# Mutating a nanobody against a Nocardia phosphopantetheine-binding protein

Target, a phosphopantetheine-binding protein from Nocardia (possibly one domain of it): MSTDDPRDELAEAVIAVWADLLDRPAVDMSDDFFRAGGNSLLAARLIQQLQAAFDIRLKLIDFFDEPTPLALCELVRSALERQLDAMSDDELMALLEQETW

Starting nanobody, numbered sequentially like the target: QVQLVESGGGLVQPGGSLRLSCAASGFTSAVYTMGWFRQDPGKEREFVAALHNILGVTAYADSVKGRFTISRDNAKNTLYLQMNNPKPEDTAVYYCARKDKIVRGGILYELVYWGQGTQVTVSS

Predicted complex (target, then binder):
Amino acid sequence: MSTDDPRDELAEAVIAVWADLLDRPAVDMSDDFFRAGGNSLLAARLIQQLQAAFDIRLKLIDFFDEPTPLALCELVRSALERQLDAMSDDELMALLEQETW
Amino acid sequence: QVQLVESGGGLVQPGGSLRLSCAASGFTSAVYTMGWFRQDPGKEREFVAALHNILGVTAYADSVKGRFTISRDNAKNTLYLQMNNPKPEDTAVYYCARKDKIVRGGILYELVYWGQGTQVTVSS
Repeated sequence: MSTDDPRDELAEAVIAVWADLLDRPAVDMSDDFFRAGGNSLLAARLIQQLQAAFDIRLKLIDFFDEPTPLALCELVRSALERQLDAMSDDELMALLEQETW
Repeated sequence: QVQLVESGGGLVQPGGSLRLSCAASGFTSAVYTMGWFRQDPGKEREFVAALHNILGVTAYADSVKGRFTISRDNAKNTLYLQMNNPKPEDTAVYYCARKDKIVRGGILYELVYWGQGTQVTVSS
């Protein structure tokens, strides 16, 4: 259950981008991107859009290894954790401060 | 229809406490930042505090650090500002704000929404 888990919100964001790209209203976390109508071009667009939405770096080849929403969420989460671990307190403050409003 | 509704404002004594609430409804973006701003008449809005929903990180203006705490109740889709030890200079209209990142048709949009504000008055 729960709307208090940041992982739930992460999954919702990933699913939203996936669903928009493939023009499908429902997404199962174990769906295969290529069986769902995806191709290599759409996979590159998916990765590009997630990089922009989360302000992270992802590798397309990691997605090809397990092209499911579940695995993609793990890739995004890992990228976010690396980014946070690399940021100074001043950089974290700047991310949230007025310059982005 | 997206909506941000602030509540909890009012009159408070210096050194007391007050908790502001911001109920969010109708939003569909899953990547966002929410925050509190305040404004005196005739001045620009001043940043108070913000929270990023995915990263879970918070930031505060220097003038409120150690006194104010921002938090969220995800189940209620509500943002809070706990104002401890308020000072007369904290008197202002407090606004809830939300900044969404939305991807539509392959384009990233950053959209900012504001509530209508709630007055906080710290007696002198």

All structures here are computed, and every effect on binding is judged from those models rather than measured.

1. The starting nanobody is the first template, the best design so far against which each new one is compared. What does G105->L in CDR3 do? Result: The design is predicted to bind about as well as the template, which stays. G105 only grazes the target's D20, and the leucine version cannot be placed with confidence. A greasy side chain presumably has little to offer an aspartate.

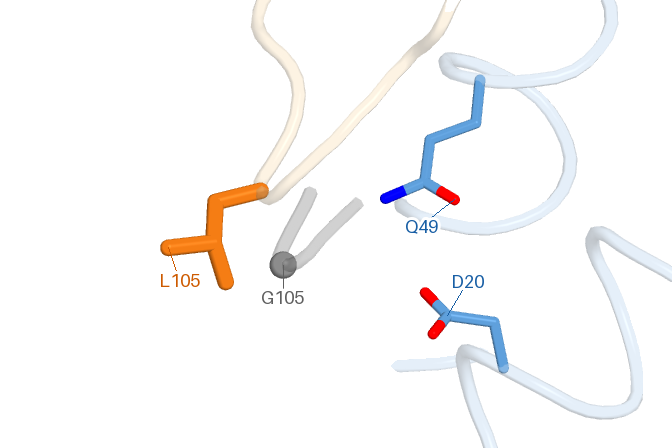
G105->L near the target's D20 and Q49, with the old side chain gray, the new one orange and target residues blue. Only one of the repeated predictions is pictured each time, with dashes for its possible hydrogen bonds; the text follows the consensus of the predictions, so the two can differ.

2. How does V31->T + V103->N, in CDR1 and CDR3, compare? Result: It is predicted to bind worse and is dropped. V31 rests against the target's F54, and V103 against the target's Q49. Both replacements are similar in size but polar, so they may suit close packing less well. The new pose is uncertain, and either mutation could be responsible.

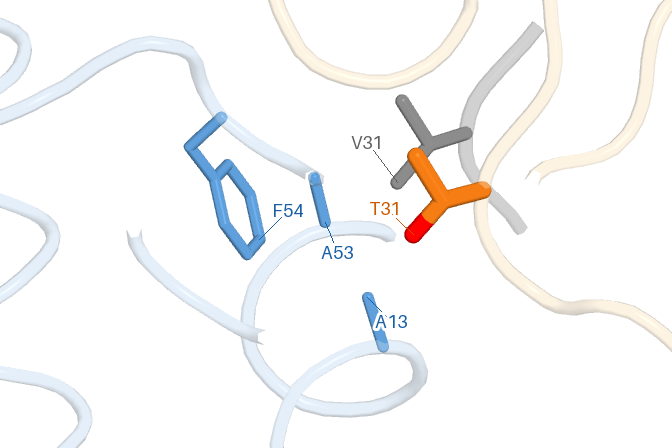
V31->T with the target's A13, A53 and F54.

3. What follows from Y32->F + K101->R, in CDR1 and CDR3? Result: This design is predicted to bind better and becomes the template. K101 only skims the target's A52, A53 and D55, whereas R101 hydrogen-bonds to the backbone of A52 and A53. These residues end a helix, where exposed carbonyls suit arginine's positive, hydrogen-donating tip. F32 brushes the target's E9 just as Y32 does, and the binder's V57 gains packing on the target's L84. The arginine is the likelier cause, though it is not tested alone.

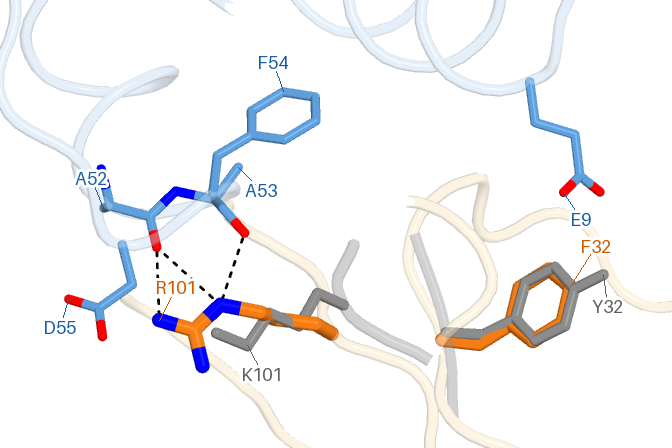
K101->R and Y32->F with the target's E9, A52, A53, F54 and D55.

4. What is the effect of M34->W + I54->N, in CDR1 and CDR2? Result: The pair is predicted to bind far worse, so the template stands. I54 nestles against the target's E9, L10 and F54, a largely nonpolar patch that asparagine should suit poorly. M34 hardly reaches the target's W101, but this position usually faces the nanobody's core, where tryptophan may be too large. No reliable pose emerges to distinguish these explanations.

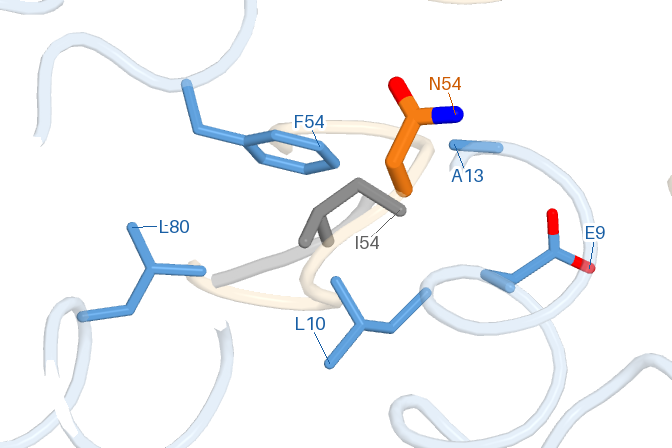
I54->N with the target's E9, L10, A13, F54 and L80.

5. How does M34->K + R101->D, in CDR1 and CDR3, fare? Result: It is predicted to bind far worse and is discarded. The model settles on no clear arrangement, but aspartate cannot donate the hydrogen bonds that R101 gives to the backbone of the target's A52 and A53. It could also repel the target's nearby D55. Lysine at 34 may add the cost of burying a charge.

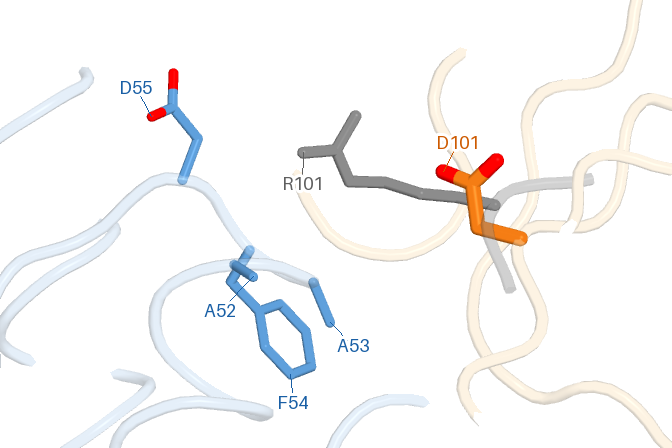
R101->D with the target's A52, A53, F54 and D55.

6. What happens with V31->R alone, in CDR1? Result: The nanobody is predicted to bind worse, and V31 is kept. Valine lies against the ring of the target's F54, while the arginine version has no dependable pose. This single mutation suggests that the site prefers a compact nonpolar group to a long charged one, which also fits the threonine of design 2.

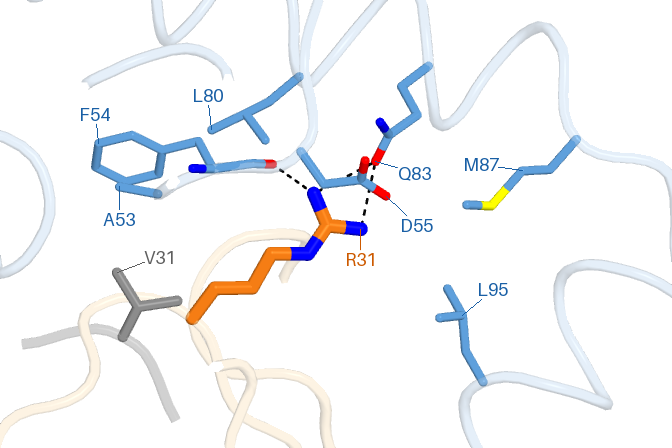
V31->R with the target's A53, F54, D55 and L80.

7. What does E110->R in CDR3 change? Result: The design is predicted to bind much like the template and does not replace it. Neither the glutamate nor the arginine holds a lasting contact with the target. Although the target is acidic, added positive charge seems to count for little when it has no partner.

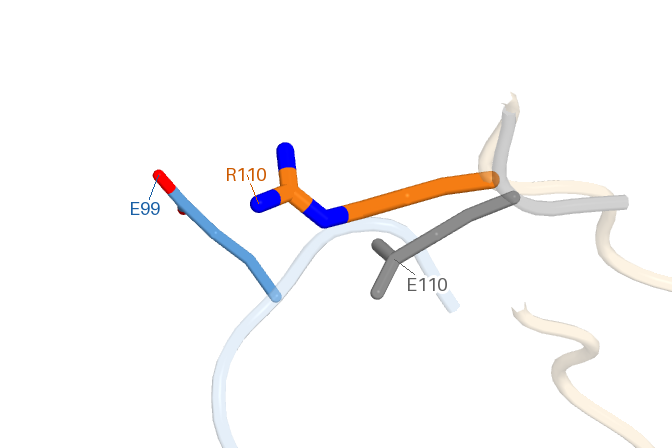
E110->R with the target's E99.

8. How does V57->W in CDR2 compare with the template? Result: It is predicted to bind far worse, so valine stays. V57 fits among the target's L84, L92 and L96. Tryptophan is also hydrophobic, but with it the complex can no longer be modelled confidently. The likely reason is size: this leucine cluster appears to have room for a small branched side chain but not a double ring.

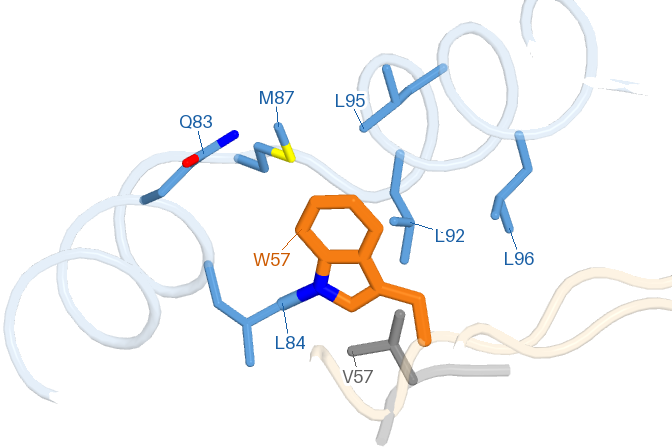
V57->W with the target's L84, M87, L92, L95 and L96.

9. What comes of L55->I in CDR2? Result: This design is predicted to bind worse and is set aside. Isoleucine meets the target's L80 and L84 just as leucine does, but the binder's V57 loses its contact with the target's L92. The two side chains are isomers, which points to shape. Branching closer to the backbone may shift the loop enough to loosen a neighbor.

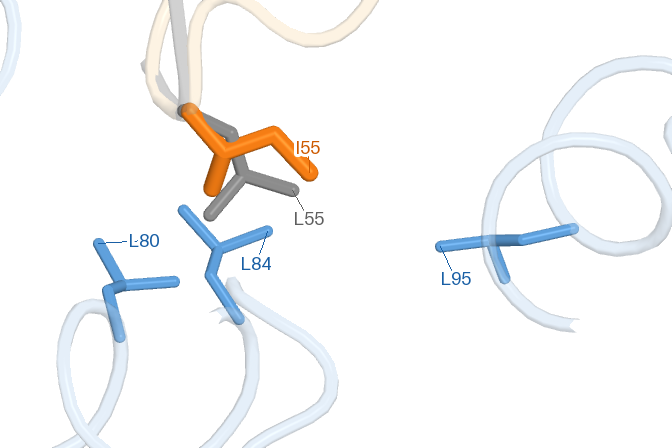
L55->I with the target's L80, L84 and L95.

10. What about F32->L + R101->S, in CDR1 and CDR3? Result: The combination is predicted to bind far worse and is not kept. Its pose is unresolved, but serine is probably too short to reach the backbone of the target's A52 and A53 as R101 does. F32 has only a glancing contact with the target's E9, though its ring may support CDR1. As in design 5, the loss of arginine is a plausible cause but not an isolated one.

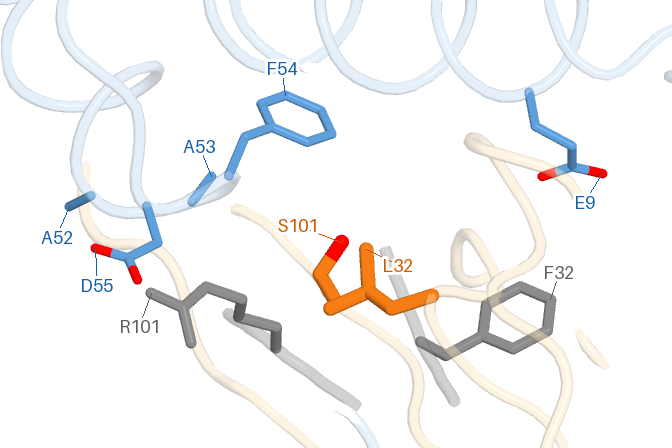
R101->S and F32->L with the target's E9, A52, A53, F54 and D55.

11. Where does I54->V + R98->Q, in CDR2 and CDR3, leave the nanobody? Result: It is predicted to bind worse, leaving the template unchanged. Valine is a carbon smaller than I54 and may underfill the patch formed by the target's E9, L10 and F54. R98 only brushes the target's W101 but could help shape the base of CDR3. With the pose in doubt, both readings are tentative.

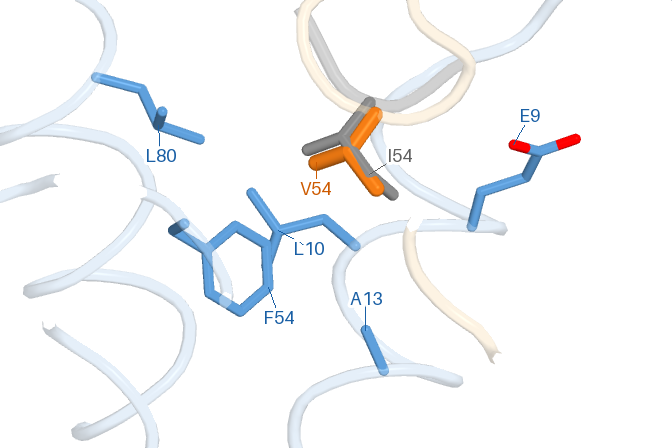
I54->V with the target's E9, L10, A13, F54 and L80.

12. What does S29->A in CDR1 do? Result: The design is predicted to bind far better and becomes the template. S29 has no stable contact, whereas A29 packs against the target's E12. The binder's F32 also settles onto the target's E9, and G105 gains a backbone hydrogen bond to the target's D20. Meanwhile the binder's A30 and V103 lose packing on the target's A13 and A52, respectively. Removing a hydroxyl seems to let CDR1 sit more snugly on the helix, reseating the nanobody as a whole.

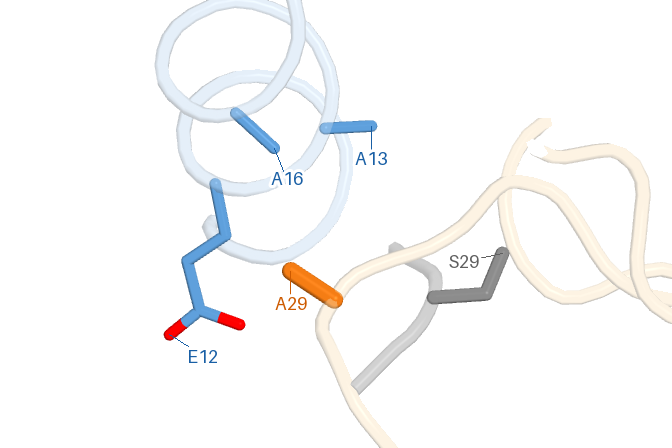
S29->A with the target's E12, A13 and A16, the old binder laid onto the new pose.

13. How does A59->I + V103->H, at the end of CDR2 and in CDR3, perform? Result: It is predicted to bind far worse and is dropped. A59 sits against the target's M93 and L96, and V103 against the target's Q49 and A53. Both replacements are bulkier and might push the surfaces apart, and histidine adds polarity, as asparagine does in design 2. No trustworthy pose shows which mutation matters more.

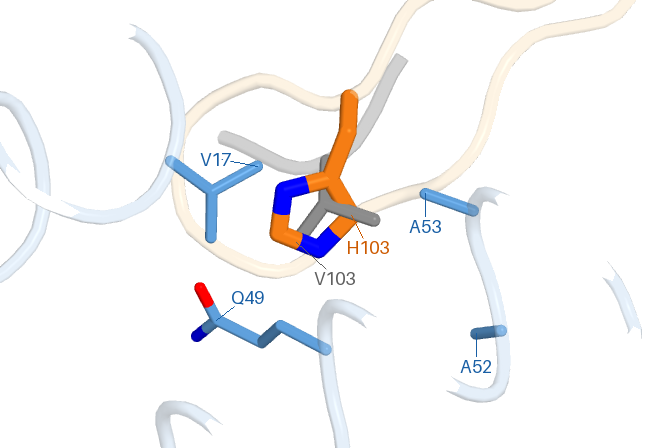
V103->H with the target's V17, Q49, A52 and A53.

14. What is the effect of A29->G + G56->H, in CDR1 and CDR2? Result: The nanobody is predicted to bind far worse, so neither mutation is kept. Glycine gives up the packing of A29 on the target's E12. The binder's F32, K99 and G105 lose contacts with the target's E9, T100 and D20, respectively, while its A30 and V103 regain their earlier packing. This largely reverses design 12, suggesting that alanine's methyl group matters. Position 56 has no steady contact either way, but histidine could strain a turn that needs glycine.

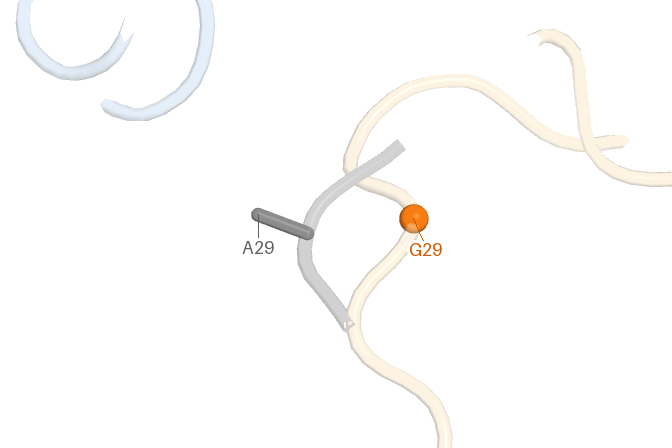
A29->G, the old binder laid onto the new pose, with no target residue close enough to draw.

15. What follows from L55->H + L108->V, in CDR2 and CDR3? Result: This design is predicted to bind far worse and is discarded. L55 packs on the target's L80, whereas H55 lies against the target's L84 and L95, a polar ring among leucines. Position 108 only grazes the target's A52 with either residue. Elsewhere the binder's A29 and K99 lose packing on the target's E12 and T100, and its V103 trades the target's Q49 for A52. Histidine is the likelier source of this shift, since isoleucine at 55 is also unfavorable.

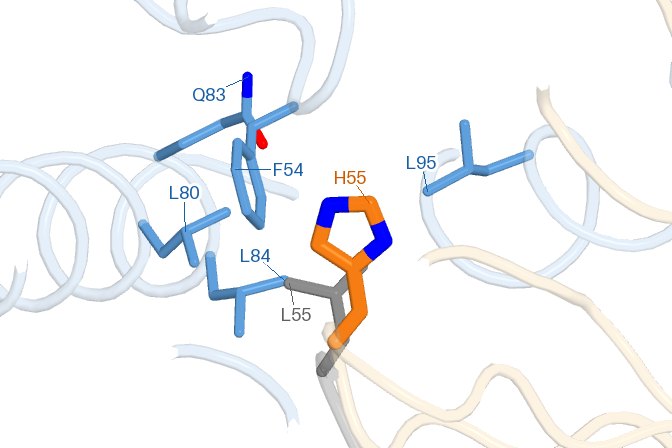
L55->H with the target's F54, L80, Q83, L84 and L95.

16. What does K99->R + E110->I, both in CDR3, do? Result: The design is predicted to bind better and becomes the template. K99 hydrogen-bonds to the target's T100 and packs on its T100 and W101. R99 keeps the W101 packing, hydrogen-bonds to the backbone of the target's L95 and E99, and both packs and forms a salt bridge with that glutamate. The binder's R101 gains a salt bridge to it too. Arginine's broad tip can serve several acceptors at once, which probably explains the gain. Position 110 only skims the target's T100 either way, though removing its negative charge may contribute.

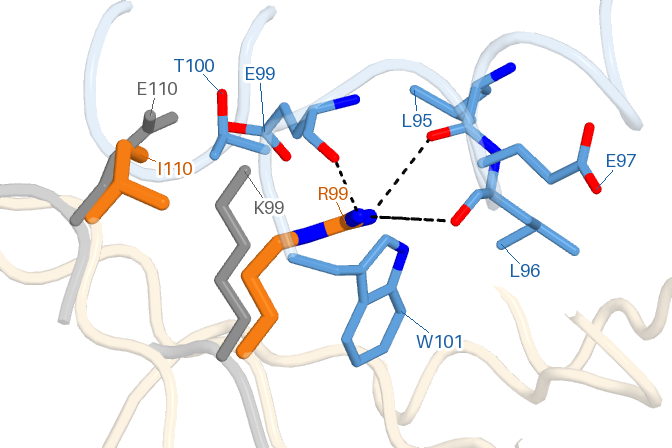
K99->R and E110->I with the target's L95, L96, E97, E99, T100 and W101.

Design 16 is the best overall and is predicted to bind far better than the starting nanobody, with a confidently modelled interface. It carries S29->A + Y32->F + K99->R + K101->R + E110->I.

Final sequence: QVQLVESGGGLVQPGGSLRLSCAASGFTAAVFTMGWFRQDPGKEREFVAALHNILGVTAYADSVKGRFTISRDNAKNTLYLQMNNPKPEDTAVYYCARRDRIVRGGILYILVYWGQGTQVTVSS

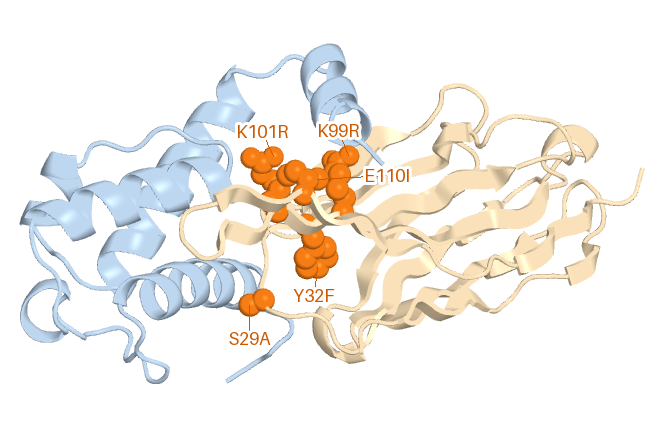
The whole final complex, with the target pale blue, the binder pale orange and the side chains that differ from the start as orange spheres.

For this target, the predictions favor closely fitted nonpolar side chains. In CDR1, that means alanine at 29 against the target's E12 and valine at 31 against its F54. In CDR2, I54 covers the target's E9, L10 and F54, L55 meets its L80, and the small V57 and A59 fit its stretch from L84 to L96. In CDR3, V103 rests on the target's Q49 and A53. The binder's T33, F37, A97, V112 and W114 surround the target's W101, and its R72 pairs with the target's E9, although none of these positions is varied.

The predictions also favor arginine where it has partners: at binder position 99, facing the target's L95 backbone and E99, and at 101, facing the backbone of A52 and A53 as well as E99. Arginine at 110 brings no predicted gain. The changes to avoid are extra bulk at 57, a different shape at 55 and a long charged side chain at 31. On the less certain evidence of paired mutations, the predictions also disfavor polar residues on the nonpolar patches, short side chains at 101, extra bulk at 59 or 103, and replacing M34.